# Designing a minibinder against TolB

The binder covers a surface of translocation protein TolB from Oceanococcus atlanticus, where hydrophobic and aromatic side chains on strands are bordered by loops and polar groups. The 94-residue minibinder meets this surface with its second helix, its third strand and nearby loops. All structures and binding outcomes here are computed predictions, not laboratory measurements.

Target sequence: MKKKDATWSPDGEYIIFAAADGKDSENFSNYDIWMVSKEGRGLRQLTTNGSLDALPVVSHDQASIYFVSNRGFVEGIWKIPFPF

Starting binder: SLPKSINLTFPAPKSEENEKAAEEGKALLKKHFPDANVTITILYYDPDKMSEEEYQDALRQFAQDIADLEAAGGVDLSLKSDEGAYYYLPFQIN

Backbone model:
């Protein structure tokens, strides 16, 4: 797993980052948004689209995660709710 | 408290589509913040003038600015699609 674009949640409890597996097909590896606790527990994938997702930003109220994606066949800023 | 001045830098390829998207974004912001002076400036990536990291920083800043506006206004500025909620995309795609 290659990781980039790591950022902290405002409460300091979680790290949000972009990661690509690349194991099954290096020509088709894509970055998705992941989250893990500050202790390294509860690693979970937040986006599963076949798109390239990167550059996550967590809103100051920790309600939402914003990220860059090409999932509409165009690049743009997208939003998902912060889990929990 | 509602902002009186909204100044966004929109990192996007320079195109007629993105200029139109910026105007639509300005109209959307005026709808939600009618007393604010709204300016949107398009920043396109030019590798002769900026690094990729500088452009990525601008994308992160744009996302944070949108997040701050949504929090300040208590509003949802996103557009909806089958793939989710998004902001200020080139919109000649149908």
């Amino acid at each position: 797993m290659k990781k980039k674009d790591a950022t902290w949640s405002p409460d300091g409890e979680y790290i949000i980052f972009a990661a690509a597996d690349g194991k099954d097909s290096e020509n088709f590896s894509n970055y998705d948004i992941w989250m893990v606790s500050k202790e390294g527990r509860g690693l979970r994938q937040l986006t599963t689209n076949g798109s390239l997702d990167a550059l996550p930003v967590v809103s100051h109220d920790q309600a939402s995660i914003y990220f860059v994606s090409n999932r509409g066949f165009v690049e743009g800023i997208w939003k998902i709710p912060f889990p929990f | 408290s509602l902002p009186k001045s909204i100044n966004l830098t929109f990192p996007a390829p320079k195109s007629e589509e993105n200029e139109k998207a910026a105007e639509e974004g300005k109209a959307l912001l005026k709808k939600h913040f009618p007393d604010a002076n709204v300016t949107i400036t398009i920043l396109y990536y030019d590798p002769d003038k900026m690094s990729e990291e500088e452009y990525q920083d601008a994308l992160r800043q744009f996302a944070q600015d949108i997040a701050d506006l949504e929090a300040a206004g208590g509003v949802d500025l996103s557009l909806k699609s089958d793939e989710g909620a998004y902001y200020y995309l080139p919109f000649q795609i149908n």

Each design is compared with the parent sequence, the best binder up to that point. Residues belong to the binder unless marked as the target's.

## 1. Design E83→F

Problem: Is predicted binding impaired by E83→F?

Solution: Yes, it is impaired. Loop residue E83 rests against target R71 and W78, whereas phenylalanine finds no stable partner. Nearby, A85 and Y87 lose their hydrogen bonds to target K79 and I77. New contacts, from R60 to target D5 and Y88 to target K79, do not compensate. An acid probably suits the arginine's neighborhood better than a bulky ring.

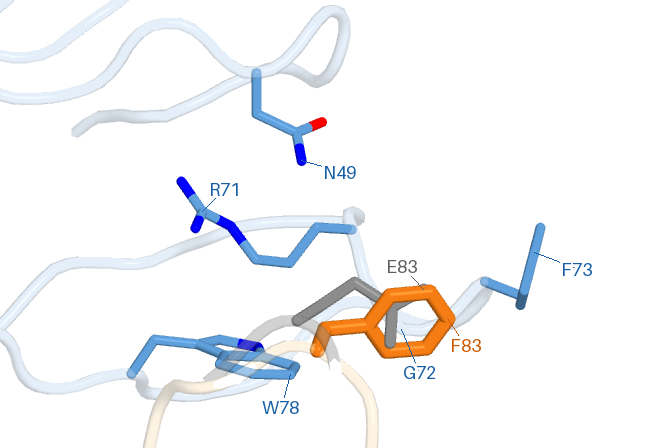
E83→F near target N49, R71 and W78, with the old side chain gray, the new one orange and target residues blue. Here and below, any dashes link polar atoms that lie close in one sampled model; a bond that most other predictions lack is treated as absent in the text.

## 2. Design Y87→F

Problem: Does Y87→F help or harm predicted binding?

Solution: Neither, really. In strand 3, phenylalanine keeps the packing on target Y66, I77 and K79 and the backbone bond to target I77. The tyrosine's hydrogen bond to target K79 disappears, suggesting that its hydroxyl is dispensable. F62 also leaves target I77, while R60 pairs with target D5. The parent sequence stays.

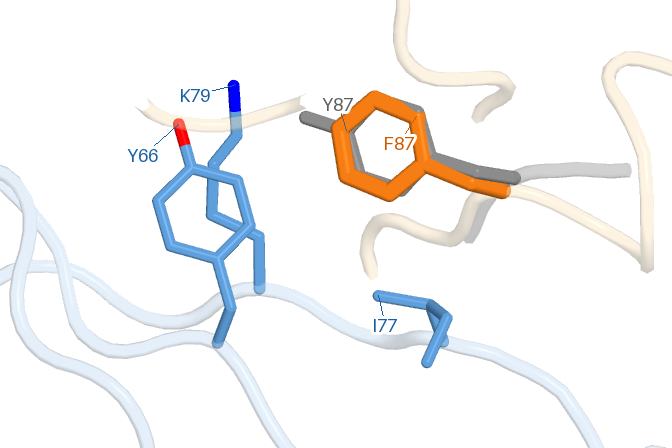
Y87→F beside target Y66, I77 and K79.

## 3. Design A71→I

Problem: If I introduce A71→I, does predicted binding go down?

Solution: No, it goes up. A71, in helix 2, hardly reaches target D61, but the longer isoleucine packs against it. Farther away, F91 settles on target V68 and G76, and I93 on target V68. The larger side chain plausibly fills a gap and helps seat the binder. This design becomes the parent sequence.

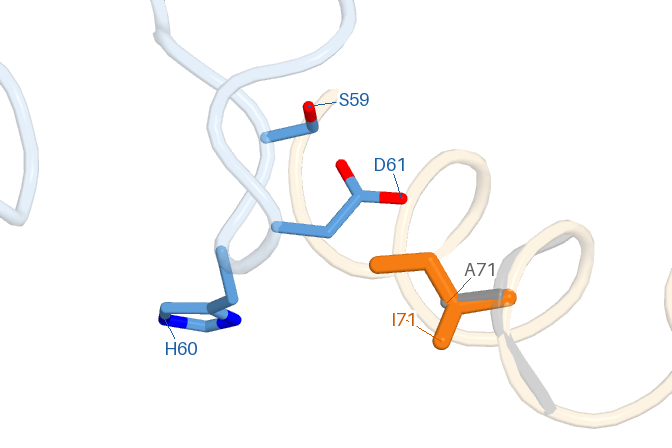
A71→I beside target S59, H60 and D61.

## 4. Design F91→M

Problem: Does F91→M affect how well the binder is predicted to bind?

Solution: It doesn't appear to. Loop residue F91 lies on target V68, E75 and G76, while methionine only grazes target E75. Y87 also stops packing on target K79. These contacts seem to contribute little, and the parent sequence stays.

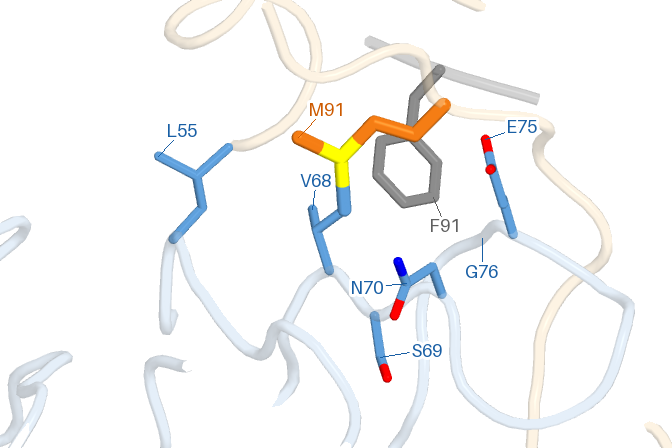
F91→M near target V68, E75 and G76.

## 5. Design L59→M

Problem: Is modelled binding impaired by L59→M?

Solution: No, it is preserved. Both residues pack from helix 2 onto target L55. Their similar size and hydrophobicity probably make them interchangeable here. With no gain, L59 stays.

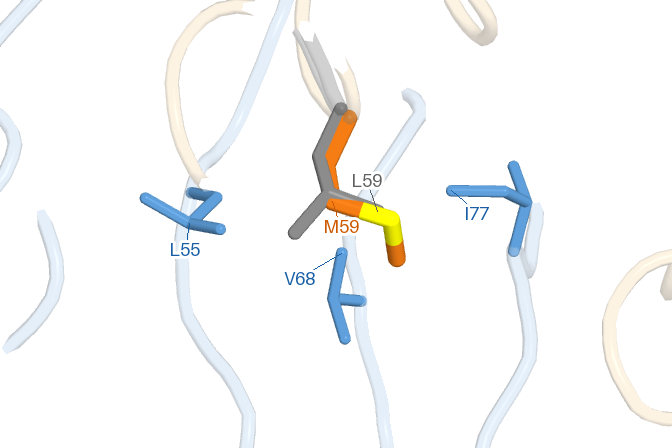
L59→M near target L55, V68 and I77.

## 6. Design Q56→L

Problem: Does Q56→L help or harm expected binding?

Solution: It harms it greatly. Leucine, like glutamine, packs from helix 2 onto target L55. At a distance, Y87 loses its packing on target K79, and F91 leaves target V68 and G76. Similar losses are tolerated in design 4, so the contacts do not explain a drop this large. Q56 is kept.

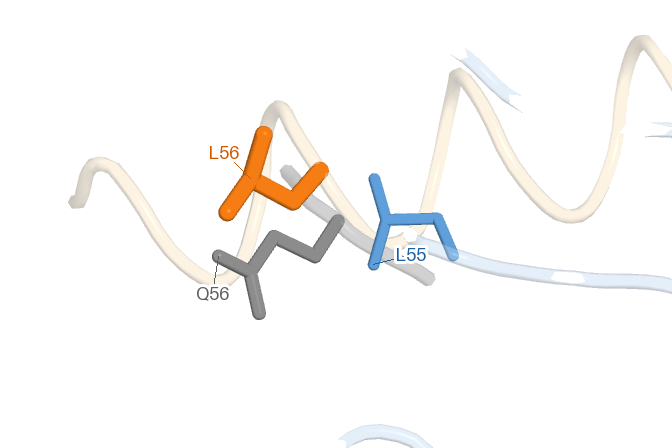
Q56→L beside target L55.

## 7. Design I93→Y

Problem: If I introduce I93→Y, does computed binding go down?

Solution: No, it holds steady. I93, in the terminal loop, touches target V68, whereas tyrosine has no lasting contact. L89 also leaves target I77, and F91 leaves target V68 and E75. Side-chain packing by this tail again looks optional. The parent sequence stays.

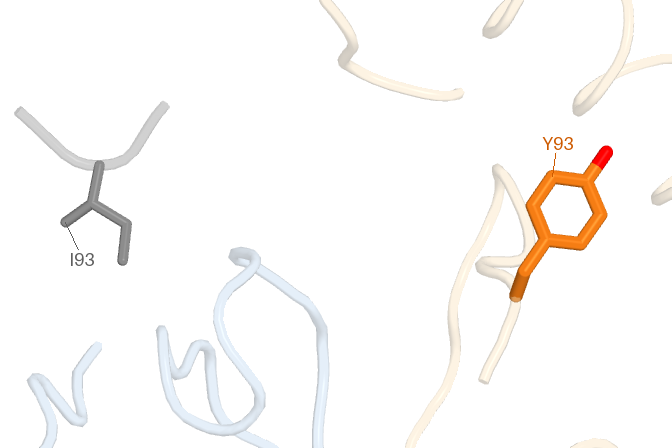
I93→Y with the old binder laid onto the new pose, where no target residue is close enough to draw.

## 8. Design D68→F + E70→M + A85→R

Problem: Does D68→F + E70→M + A85→R affect predicted binding?

Solution: It seems to: binding weakens sharply, and the binder cannot be placed reliably. In the parent's helix 2, D68 hydrogen-bonds to target H60, while E70 hydrogen-bonds to target Y66 and forms a salt bridge with target K79. Loop residue A85 makes a backbone bond to that lysine. Removing both acids and adding a positive charge near the lysine may be costly, but no single substitution can be blamed. None is kept.

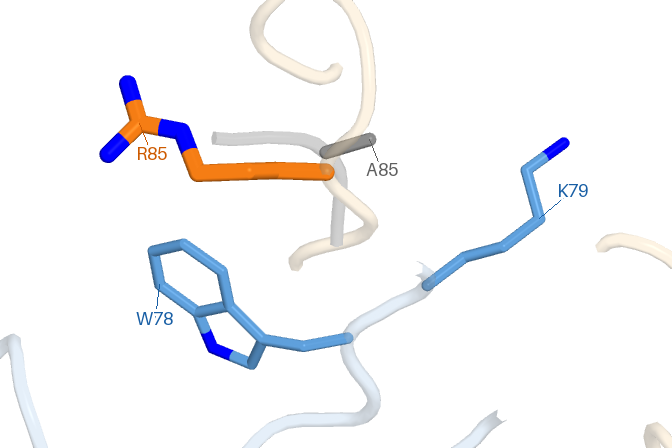
A85→R near target W78 and K79.

## 9. Design I66→V + A67→L + F91→K

Problem: Is predicted binding impaired by I66→V + A67→L + F91→K?

Solution: Yes, severely, and no dependable bound arrangement emerges. In the parent's helix 2, I66 only brushes target Y66, while A67 fits against target S59 and Y66. Loop residue F91 covers target V68, E75 and G76. Leucine might crowd the alanine's space, or lysine might suit the ring's site poorly, but the effects cannot be separated. All are discarded.

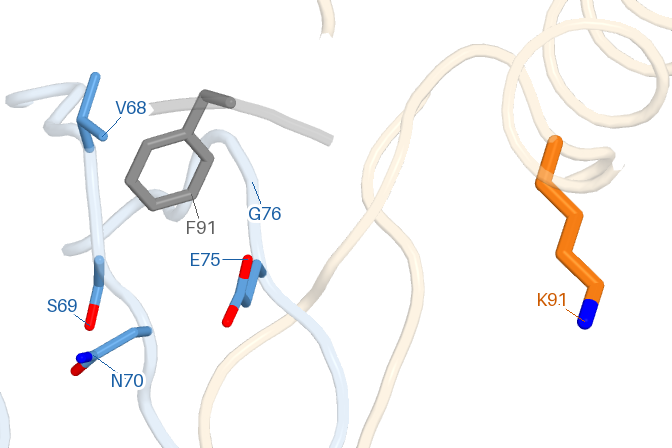
F91→K near target V68, E75 and G76, with the variant laid onto the earlier design's pose.

## 10. Design Q64→H + E70→L + A85→D

Problem: Does Q64→H + E70→L + A85→D help or harm modelled binding?

Solution: It harms it greatly, leaving the binder's position uncertain. In the parent, Q64 in helix 2 packs on target V57 and H60 and hydrogen-bonds to the histidine. Leucine cannot reproduce E70's polar bonds to target Y66 and K79, and aspartate adds charge where loop residue A85 bonds to target K79. Losing E70 is shared with design 8, which is suggestive but does not isolate it. The parent sequence stays.

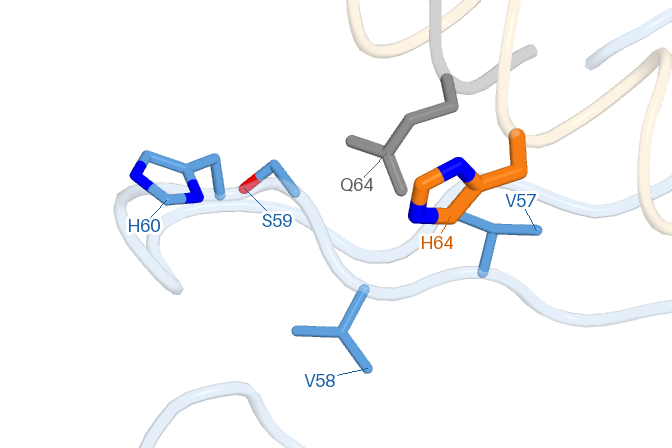
Q64→H near target V57, S59 and H60.

## 11. Design A63→L + A85→P + Y87→E

Problem: If I introduce A63→L + A85→P + Y87→E, does predicted binding go down?

Solution: No, it goes up. In helix 2, L63 keeps alanine's contacts with target V57 and I77 and also reaches target Y66 and F67. In the loop, P85 packs on target P81 in place of A85's backbone bond to target K79. In strand 3, E87 gives up tyrosine's packing and its backbone bond to target I77, forming a backbone bond and a salt bridge with target K79.

Elsewhere, R60 pairs with target D5, E70 packs on target Y66 and S78 hydrogen-bonds to target K79. E83 leaves target W78, and F91 leaves target V68 and E75. Fuller hydrophobic packing and a shifted strand pairing may both help, though credit belongs to the set. This design becomes the parent sequence.

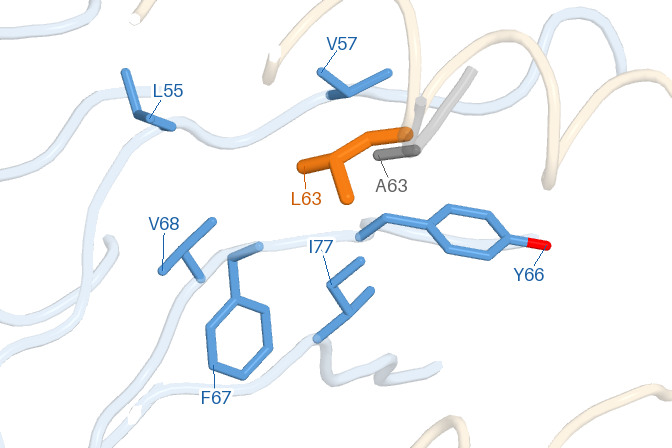
A63→L among target V57, Y66, F67 and I77.

## 12. Design D68→K

Problem: Does D68→K affect expected binding?

Solution: It seems to: binding weakens. D68 in helix 2 now only skims target H60, as does lysine. However, Q64 loses both its hydrogen bond and its packing with that histidine. The charge reversal may disturb this neighboring interaction. D68 stays.

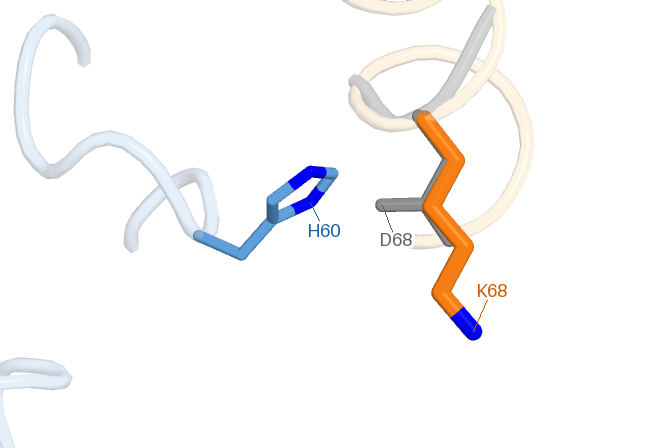
D68→K near target H60.

## 13. Design E70→I

Problem: Is computed binding impaired by E70→I?

Solution: Yes, it is impaired. Isoleucine still packs from helix 2 onto target Y66, but cannot hydrogen-bond to it or form a salt bridge with target K79. S78 and E87 also exchange their polar bonds to the lysine for simple packing. The glutamate apparently supports a polar network, consistent with designs 8 and 10. E70 stays.

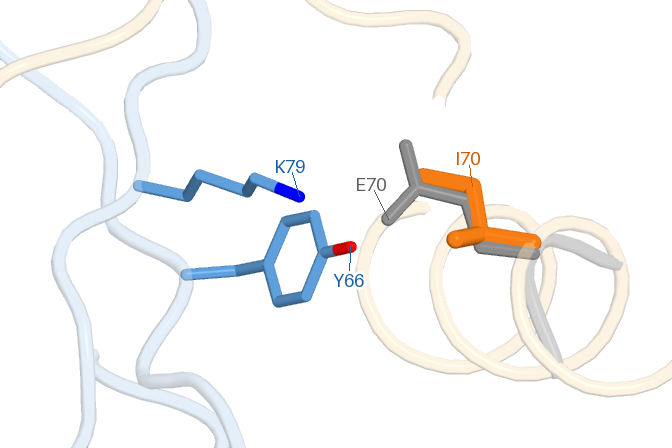
E70→I beside target Y66 and K79.

## 14. Design P85→D

Problem: Does P85→D help or harm predicted binding?

Solution: Neither, really. Aspartate rests on target P81 just as proline does in this loop. Proline's rigidity therefore seems unnecessary for the gain in design 11. The parent sequence stays.

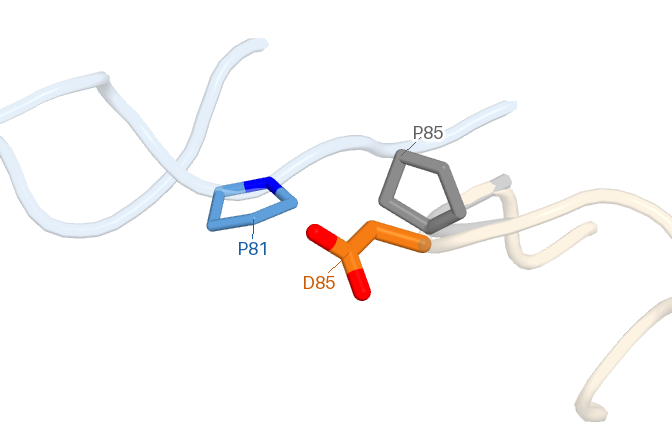
P85→D beside target P81.

## 15. Design E83→D

Problem: If I introduce E83→D, does modelled binding go down?

Solution: No, it holds steady. In this parent, loop residue E83 has only marginal contact with target N49 and R71, and so does aspartate. Unlike the phenylalanine in design 1, it keeps the negative charge, and side-chain length seems unimportant. E83 stays.

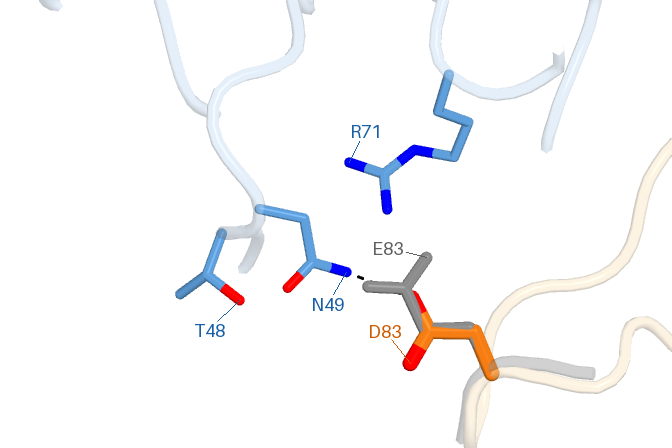
E83→D near target T48, N49 and R71.

## 16. Design E87→N

Problem: Does E87→N affect predicted binding?

Solution: It seems to: binding weakens. Asparagine keeps strand 3's backbone bond to target K79 but, being uncharged, loses the salt bridge. S78 also loses its hydrogen bond to that lysine, and Y86 leaves target F67. Uncharged aromatic rings serve here in the earlier arrangement, but without their packing the position seems to need the charge. E87 stays.

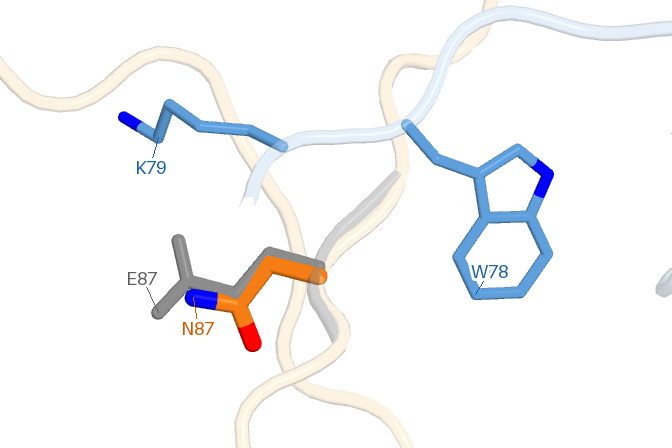
E87→N beside target W78 and K79.

## The final binder

The best is design 11, which carries A63→L + A71→I + A85→P + Y87→E relative to the start. It is predicted to bind far better than the starting binder, with a confidently modelled interface.

Final binder: SLPKSINLTFPAPKSEENEKAAEEGKALLKKHFPDANVTITILYYDPDKMSEEEYQDALRQFLQDIADLEIAGGVDLSLKSDEGPYEYLPFQIN

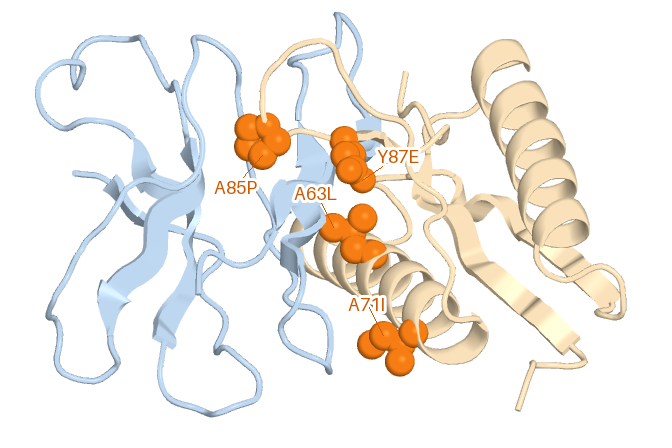
The final complex, with the target pale blue, the binder pale orange and side chains that differ from the start as orange spheres.

## What this target wants

The predictions favor hydrophobic packing along helix 2. Leucine or methionine at 59 covers target L55, F62 meets target I77, and isoleucine at 71 reaches target H60 and D61. L63, introduced only in combination, fills the patch formed by target V57, Y66, F67 and I77.

They also favor acids around target K79, which pairs with E70, D76 and E87; the substitutions at 70 and 87 support this directly. R60 pairs with target D5, and Q64 hydrogen-bonds to target H60. Around strand 3, Y86 packs on target T47, F67, R71, W78 and I80, while E87, L89 and I93 make backbone bonds to the target. Positions 85, 91 and 93 tolerate some variation, and either acid serves at 83.

The predictions argue against leucine at 56, lysine at 68, isoleucine at 70, phenylalanine at 83 and asparagine at 87. Added hydrophobicity is favored where it fills a gap, but not in place of the polar residues tested at 56, 70 and 83.